# Refining a minibinder against an ArsR family regulator

The target is an ArsR family transcriptional regulator from Thermosphaera aggregans.

Target sequence: MPKEQAQQPATEKSKEVKIIAKQVFTLSDIEKNPRALKLLYVINNVGSISEKALQYLLYYMRESGVDFKYAFTTIGGVPSSRELLNEILSLKYVGLIESLPNRKIVLTGLGKEFLASHLNALSEEEKNLLNKALEDVKPKIVPIDAEVDIKLKRQSRR

Starting binder sequence: EMTIRLENLSRLLRAAKRVLDSPERDSDRRKKLRQFAREIFEAIQENPDDDGTIEVPLPPYAERTDDQYEAALRLLEQKIEEIENQ

Predicted structure:
């Protein structure tokens, strides 16, 4: 970030800027990101999951020995990680995951193909650890997704 | 040829944000969102990436889904917030 802009920031409020469109993430960037690959693995394993439930899932998986290293904060007992939200955003941007009309996240067809093509980047030990932690934590997530479904039905009148 | 006043970009982004944050039952709002995104991204061409230039996240490829457009607009929102917080 520039320490001082060539022009006074917000001076006159007549500042014009030149806009450059740039792809900020590519599939190649995801290939080089083991954490994103593990996230795709988890989403594929559960099938579909709300963003809220995914926050809880990864938060609780830390207790089962699997730490994605997203920094979580809790407000009112609700875990949230900006890093996880940004990762989700990146995966949607490149087209590997999408939201269904019920707002649950799933892998797209491209996402399933991408994960299948890159499973070798995850060791068998890593996959075993992920599978065990998922078995331990998935039952705790079921009520959270049920709450999301009920809330969405109440809001659908908009 | 892609010169825009920062105020106009911010106005377009605020309009897109209202659509992004609305319930998904209004298909007219989703069409407006896609139109805003298209206007912003199609107006951006190859330019020097120095000297008063704002990088706008362009969604990959032409046949983009609504989720890819939404993600691109949310990334743009993050970029604008970073600039405004300086």
């Amino acid at each position: 970030m520039p320490k001082e802009q060539a022009q006074q920031p917000a001076t006159e409020k007549s500042k014009e800027v030149k806009i450059i469109a740039k792809q900020v993430f590519t599939l190649s960037d995801i290939e080089k990101n083991p954490r994103a690959l593990k996230l795709l693995y988890v989403i594929n394993n559960v099938g579909s999951i709300s963003e809220k439930a995914l926050q809880y899932l990864l938060y609780y998986m830390r207790e089962s020995g699997v730490d994605f290293k997203y920094a979580f904060t809790t407000i009112g007992g609700v875990p949230s990680s900006r890093e996880l939200l940004n990762e989700i955003l990146s995966l949607k941007y490149v087209g590997l995951i999408e939201s269904l009309p019920n707002r649950k996240i799933v892998l797209t067809g491209l996402g399933k193909e991408f994960l299948a093509s890159h499973l070798n980047a995850l060791s068998e030990e890593e996959k075993n650890l992920l599978n065990k932690a998922l078995e331990d934590v998935k039952p705790k997530i079921v009520p959270i997704d049920a709450e999301v479904d009920i809330k969405l039905k109440r809001q659908s009148r908009r | 040829e892609m010169t825009i006043r920062l105020e106009n970009l911010s106005r377009l982004l605020r309009a897109a944000k209202r659509v992004l944050d609305s319930p998904e039952r209004d298909s007219d709002r989703r069409k407006k969102l896609r139109q805003f995104a298209r206007e912003i991204f199609e107006a951006i061409q190859e330019n020097p990436d120095d000297d008063g230039t704002i990088e706008v996240p362009l969604p990959p490829y032409a046949e983009r889904t609504d989720d890819q457009y939404e993600a691109a607009l949310r990334l743009l929102e993050q970029k604008i917030e970073e600039i405004e917080n300086q």

All structures and binding effects described here come from computer prediction, not from experiments.

## Step 1: P48Q

Replacing the binder's loop residue P48 with glutamine leaves computed binding about level. Glutamine offers hydrogen-bonding groups that proline lacks, but neither version settles into a reliable position on the target, so there are no contacts to compare. The starting design remains the incumbent, the best so far.

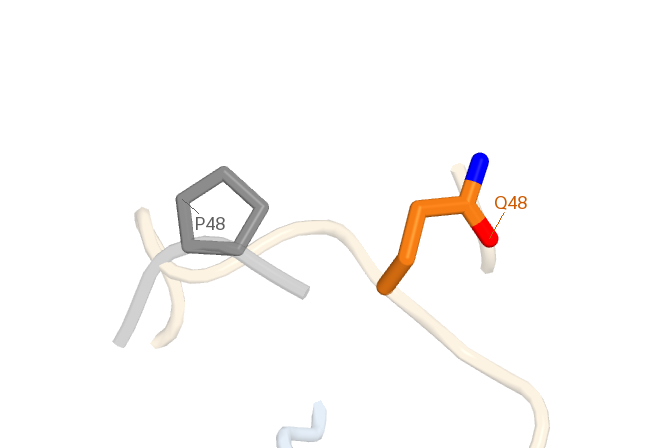
P48Q, with the old binder laid onto the new pose, the old side chain gray and the new one orange; target residues, blue in these close-ups, are too distant to appear. The close-ups each come from a single predicted structure, whose polar contacts are dashed; the text goes by what most predictions agree on, which may be fewer bonds.

## Step 2: M2K, I54V and D67S

With M2K, I54V and D67S together, computed binding goes up. A defined pose now emerges. Binder V54 rests against target V17 and forms backbone hydrogen bonds with K18 and I20. In the binder's third helix, S67 lies against target E98 and hydrogen-bonds to the backbone of S99, while binder K2 finds no lasting partner.

An aspartate at 67 would plausibly be repelled by target E98, which neutral serine avoids, though no single replacement can be credited. All three enter the incumbent.

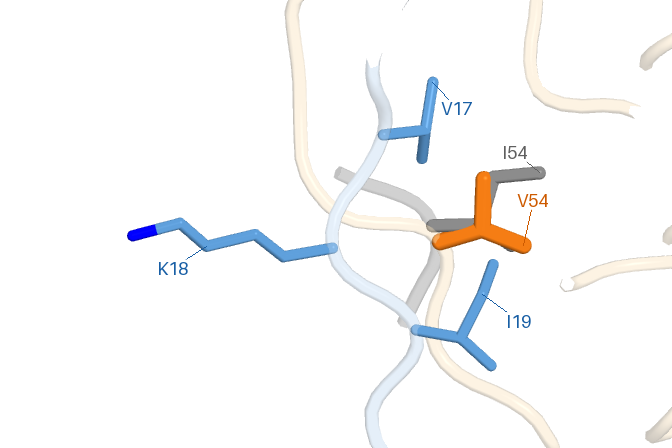
I54V beside target V17, K18 and I19.

## Step 3: E1S

Computed binding hardly moves with E1S. The binder's first residue trades a salt bridge with target K15 for a hydrogen bond with target K18. One polar contact may simply compensate for the other, and the incumbent keeps E1.

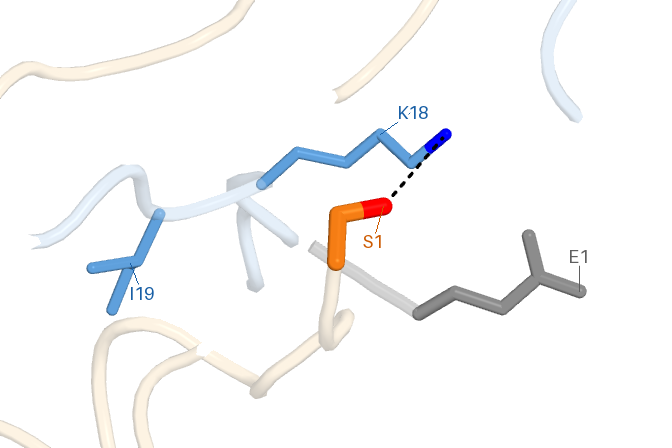
E1S near target K18 and I19, with the old binder laid onto the new pose.

## Step 4: P48Q and L58R

Pairing P48Q with L58R sends computed binding sharply up. Binder L58 only grazed target A21, K22, Q23 and Y93. R58 lies firmly along the first three, and its backbone hydrogen-bonds to K22 and Y93. Arginine's long chain and polar tip may suit this partly polar surface better than leucine does.

Binder Q48, where proline had no stable contact, leans on target I19 and hydrogen-bonds to the backbone of A21. The pose also shifts: binder I4 reaches target I19, and binder D49 meets K18 and pairs with the backbone of I19. P48Q made no difference in step 1, but that design lacked a settled pose, so either replacement may matter here. Both are carried forward.

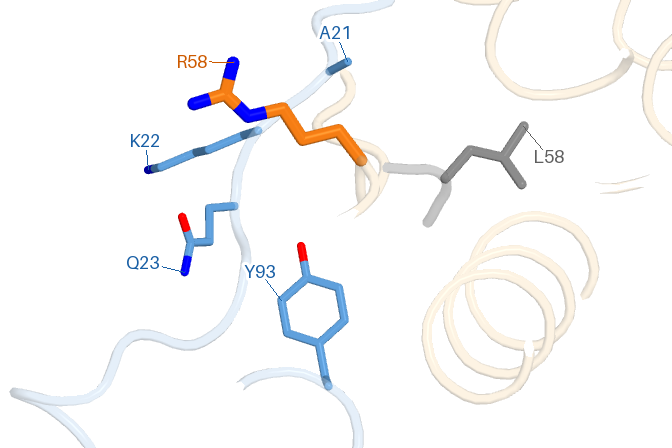
L58R with target A21, K22, Q23 and Y93.

## Step 5: G52A

G52A makes computed binding go up. Glycine in this binder loop barely reached target K18, I19 and I20, whereas alanine nestles against them. The added methyl group probably fills a small gap and may also stiffen the loop. Although binder Q48 loses touch with target I19, A52 joins the incumbent.

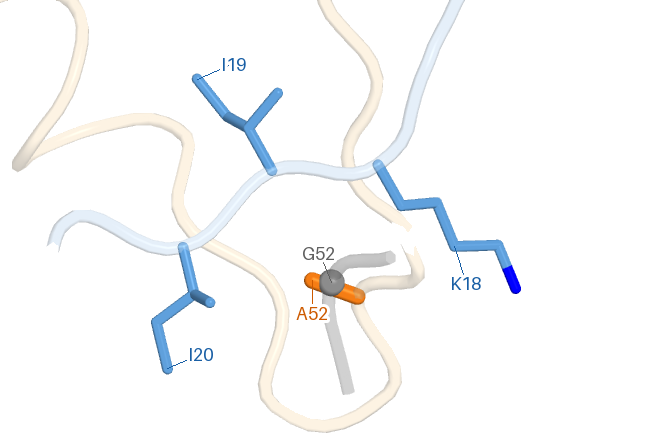
G52A next to target K18, I19 and I20.

## Step 6: L75I

Computed binding goes down steeply with L75I. Both side chains, on the binder's third helix, sit against the hydrophobic patch of target F25, L89 and Y93, so the local contacts do not explain the drop.

Elsewhere, binder E1 and A52 lose their side-chain hold on target K18, and binder R29 approaches the like-charged target R103. These changes may outweigh gains such as a salt bridge from binder R5 to target E16. L75 stays.

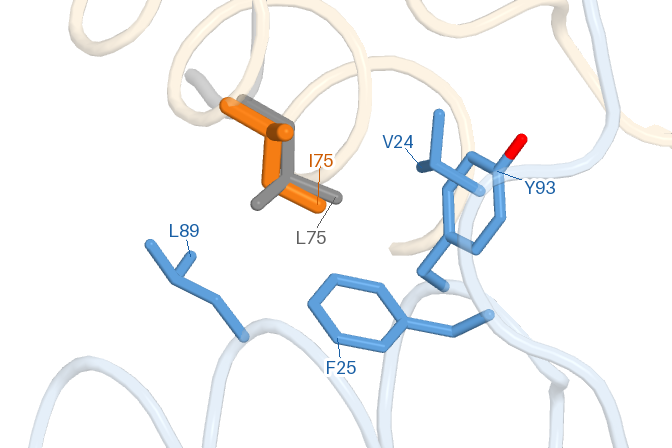
L75I among target V24, F25, L89 and Y93.

## Step 7: V56I

Under V56I, computed binding goes down. Either residue in this binder strand touches target I19 and A21 and makes backbone hydrogen bonds with I20 and K22. Nearby, however, binder V54 parts from target I19 and binder A52 from K18, while binder R29 again nears target R103. The extra carbon may disturb a snug fit. The incumbent retains valine.

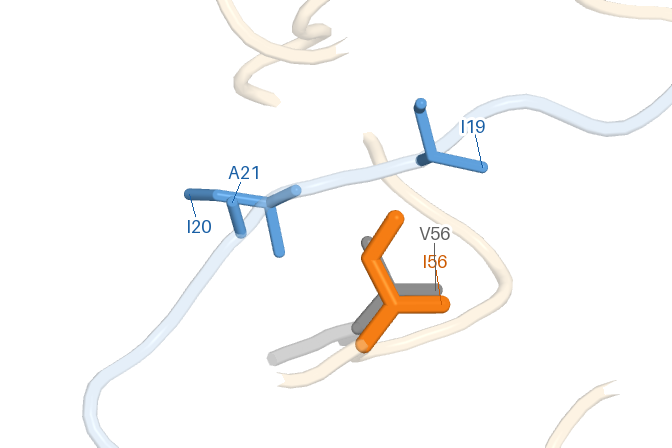
V56I alongside target I19, I20 and A21.

## Step 8: E1S and R5D

The combination of E1S and R5D brings computed binding far down. Binder E1, which in this incumbent forms a salt bridge with target K18, gives way to a serine with no steady partner. Binder D5 keeps arginine's hydrogen bond to target S14 but loses contact with E16, as might be expected of two negative charges. Binder Q48 and D49 also lose hydrogen bonds to the target's backbone.

E1S was neutral in step 3, which casts suspicion on R5D, but the pose has since shifted. Neither is kept.

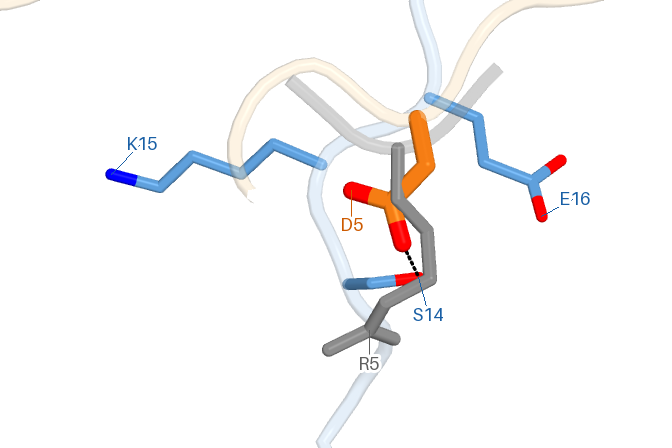
R5D near target S14, K15 and E16.

## Step 9: E1R and I83N

A large fall in computed binding follows E1R and I83N. Binder R1 cannot replace glutamate's salt bridge with target K18, since both are positive, and it makes no stable contact. At the binder's other end, N83 loses the hydrogen bond that the I83 backbone made to target K15. Binder D49 and A52 also loosen from target I19. The blame cannot be divided, and the incumbent stands.

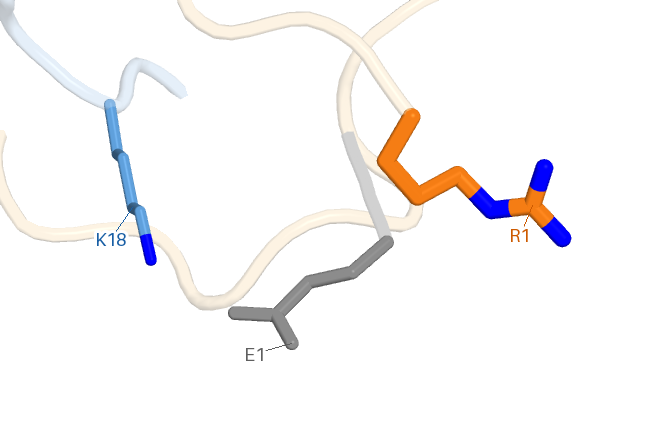
E1R and target K18.

## Step 10: R5K, P60A and L75V

When R5K, P60A and L75V arrive together, computed binding goes down a long way. Binder K5 still touches target E16 but lacks arginine's hydrogen bond to S14. Binder A60 merely brushes target Y93, against which proline sat closely. Binder V75 reaches only L89 of the target's hydrophobic patch, giving up F25 and Y93.

Shorter side chains seem to leave target Y93 poorly covered, although no replacement is isolated. All three are discarded.

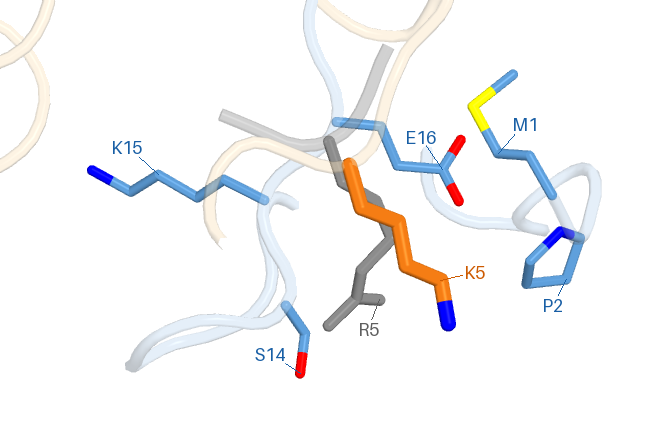
R5K with target M1, P2, S14, K15 and E16.

## Step 11: R29Y and D50P

R29Y and D50P jointly take computed binding up. The contacts offer little explanation: binder position 29 has no steady partner before or after, and binder P50 only skims target I20, where aspartate made no lasting contact. Binder R5 swaps its hydrogen bond with target S14 for a salt bridge with E16, and a few other contacts lapse.

Proline may steady the loop, and tyrosine removes a charge that neared target R103 in steps 6 and 7, but both ideas are conjecture. The pair becomes part of the incumbent.

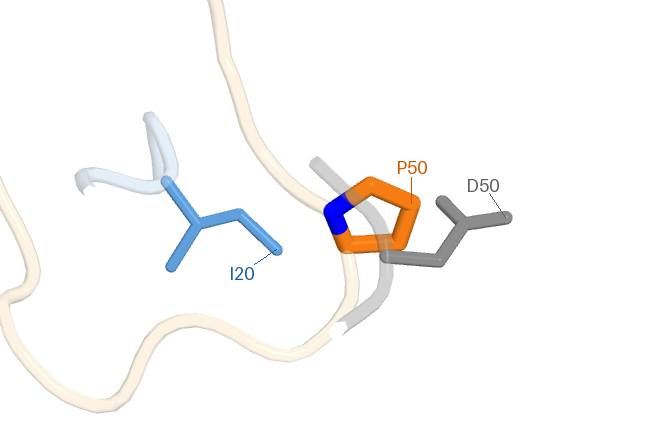
D50P beside target I20.

## Step 12: E24H and A71I

After E24H and A71I, computed binding is drastically lower. The binder no longer has a dependable pose. Its E24 had no stable target contact, whereas its A71 was tucked against target L89, K92 and Y93. Isoleucine is probably too bulky for that space, though an effect of H24 cannot be excluded. The incumbent is unchanged.

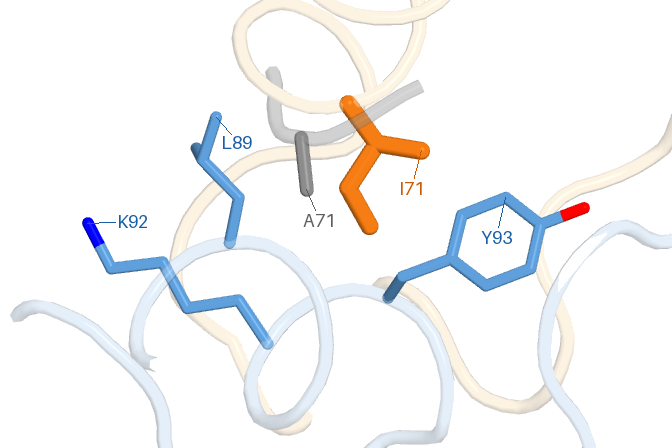
A71I with target L89, K92 and Y93, the variant laid onto the earlier design's pose.

## Step 13: L75I

Applied to the present incumbent, L75I leaves computed binding essentially unchanged. Isoleucine again keeps leucine's contacts with target F25, L89 and Y93. Binder P57 gains target Y93, while binder R58 and P60 slip off Q23.

The contrast with step 6 suggests that the cost of isoleucine depends on the rest of the binder. It helps in neither setting, so leucine remains.

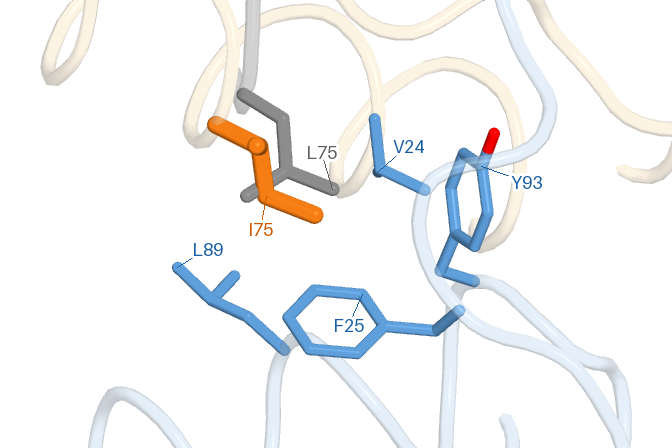
L75I facing target V24, F25, L89 and Y93.

## Step 14: E7A and V56I

Computed binding goes down with E7A and V56I. Binder E7 only grazed target K13, while A7 touches target S14 and hydrogen-bonds to it through its backbone. Binder I56 preserves the backbone pairing with target I20 and K22 but loses valine's contact with A21. Since V56I alone was unfavorable in step 7, it is the likelier cause. Neither replacement is adopted.

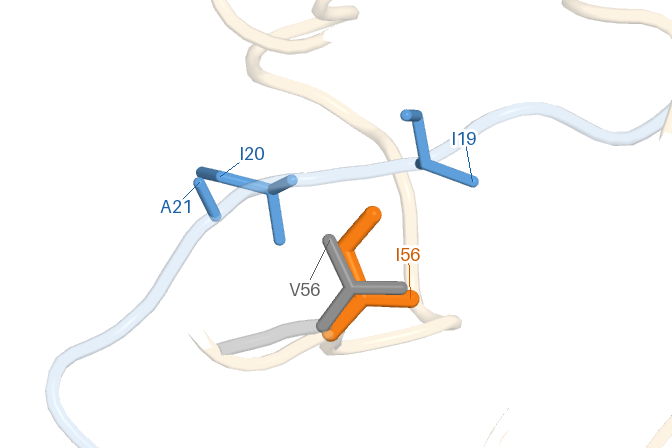
V56I by target I19, I20 and A21.

## Step 15: I4L, P50T and E70D

The set I4L, P50T and E70D lowers computed binding. Binder I4 paired with the backbone of target V17 and pressed against I19; leucine loses the pairing and barely meets I19. Binder T50 skims target I20 just as proline did, and binder D70 loses glutamate's faint contact with target K92.

Position 4 shows the clearest loss, perhaps because beta-branched isoleucine better supports an extended backbone, but the replacements are not separated. The incumbent holds.

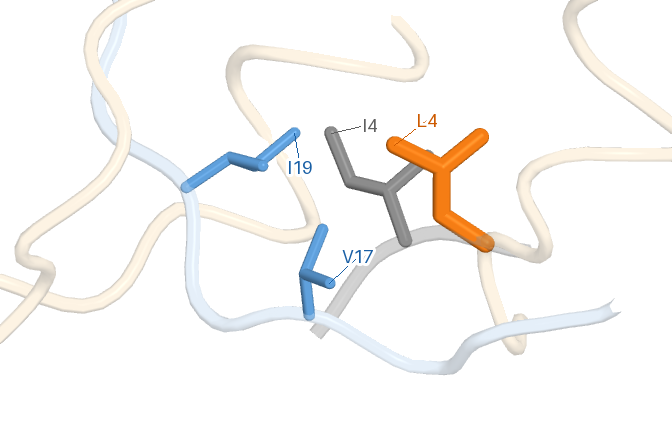
I4L near target V17 and I19.

## The final design

The best design is the incumbent from step 11, carrying M2K, R29Y, P48Q, D50P, G52A, I54V, L58R and D67S. Its computed binding is far above that of the start, and its interface is predicted with confidence.

Final binder sequence: EKTIRLENLSRLLRAAKRVLDSPERDSDYRKKLRQFAREIFEAIQENQDPDATVEVPRPPYAERTDSQYEAALRLLEQKIEEIENQ

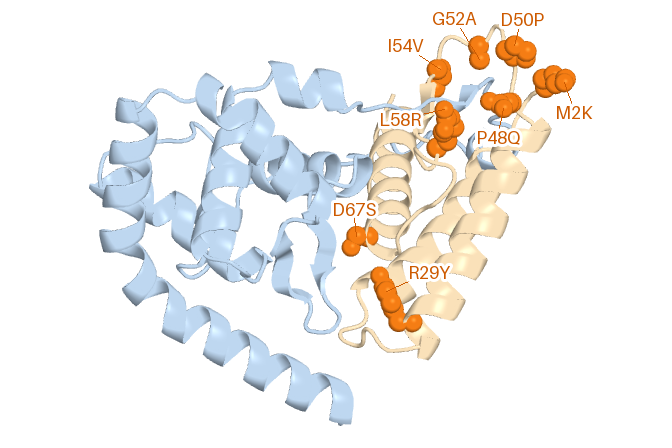
The final complex, with the target pale blue, the binder pale orange and the side chains that differ from the start shown as orange spheres.

## What this target wants from a binder

The predictions favor a binder that engages two main regions. The first is the target's K15 to K22 stretch, held by backbone hydrogen bonds from binder I4, L6, D49, V54, V56 and R58. The favored side chains here are alanine at 52, valine at 54 and 56, and isoleucine at 4, along with glutamine at 48 and arginine at 58. Binder R5 and E55 supply opposite charges for target E16 and K22.

The second is the surface around target F25, L89 and Y93, covered by binder P60 and the third helix. Here the predictions favor a small residue at 71, a leucine-sized hydrophobe at 75 and neutral serine at 67 beside target E98.

They argue against extra bulk at binder 56 or 71, shorter side chains at 60 or 75, and like charges facing target E16 or K18. The evidence is most direct for alanine at 52 and valine at 56; most other preferences are inferred from contacts or from replacements made in groups.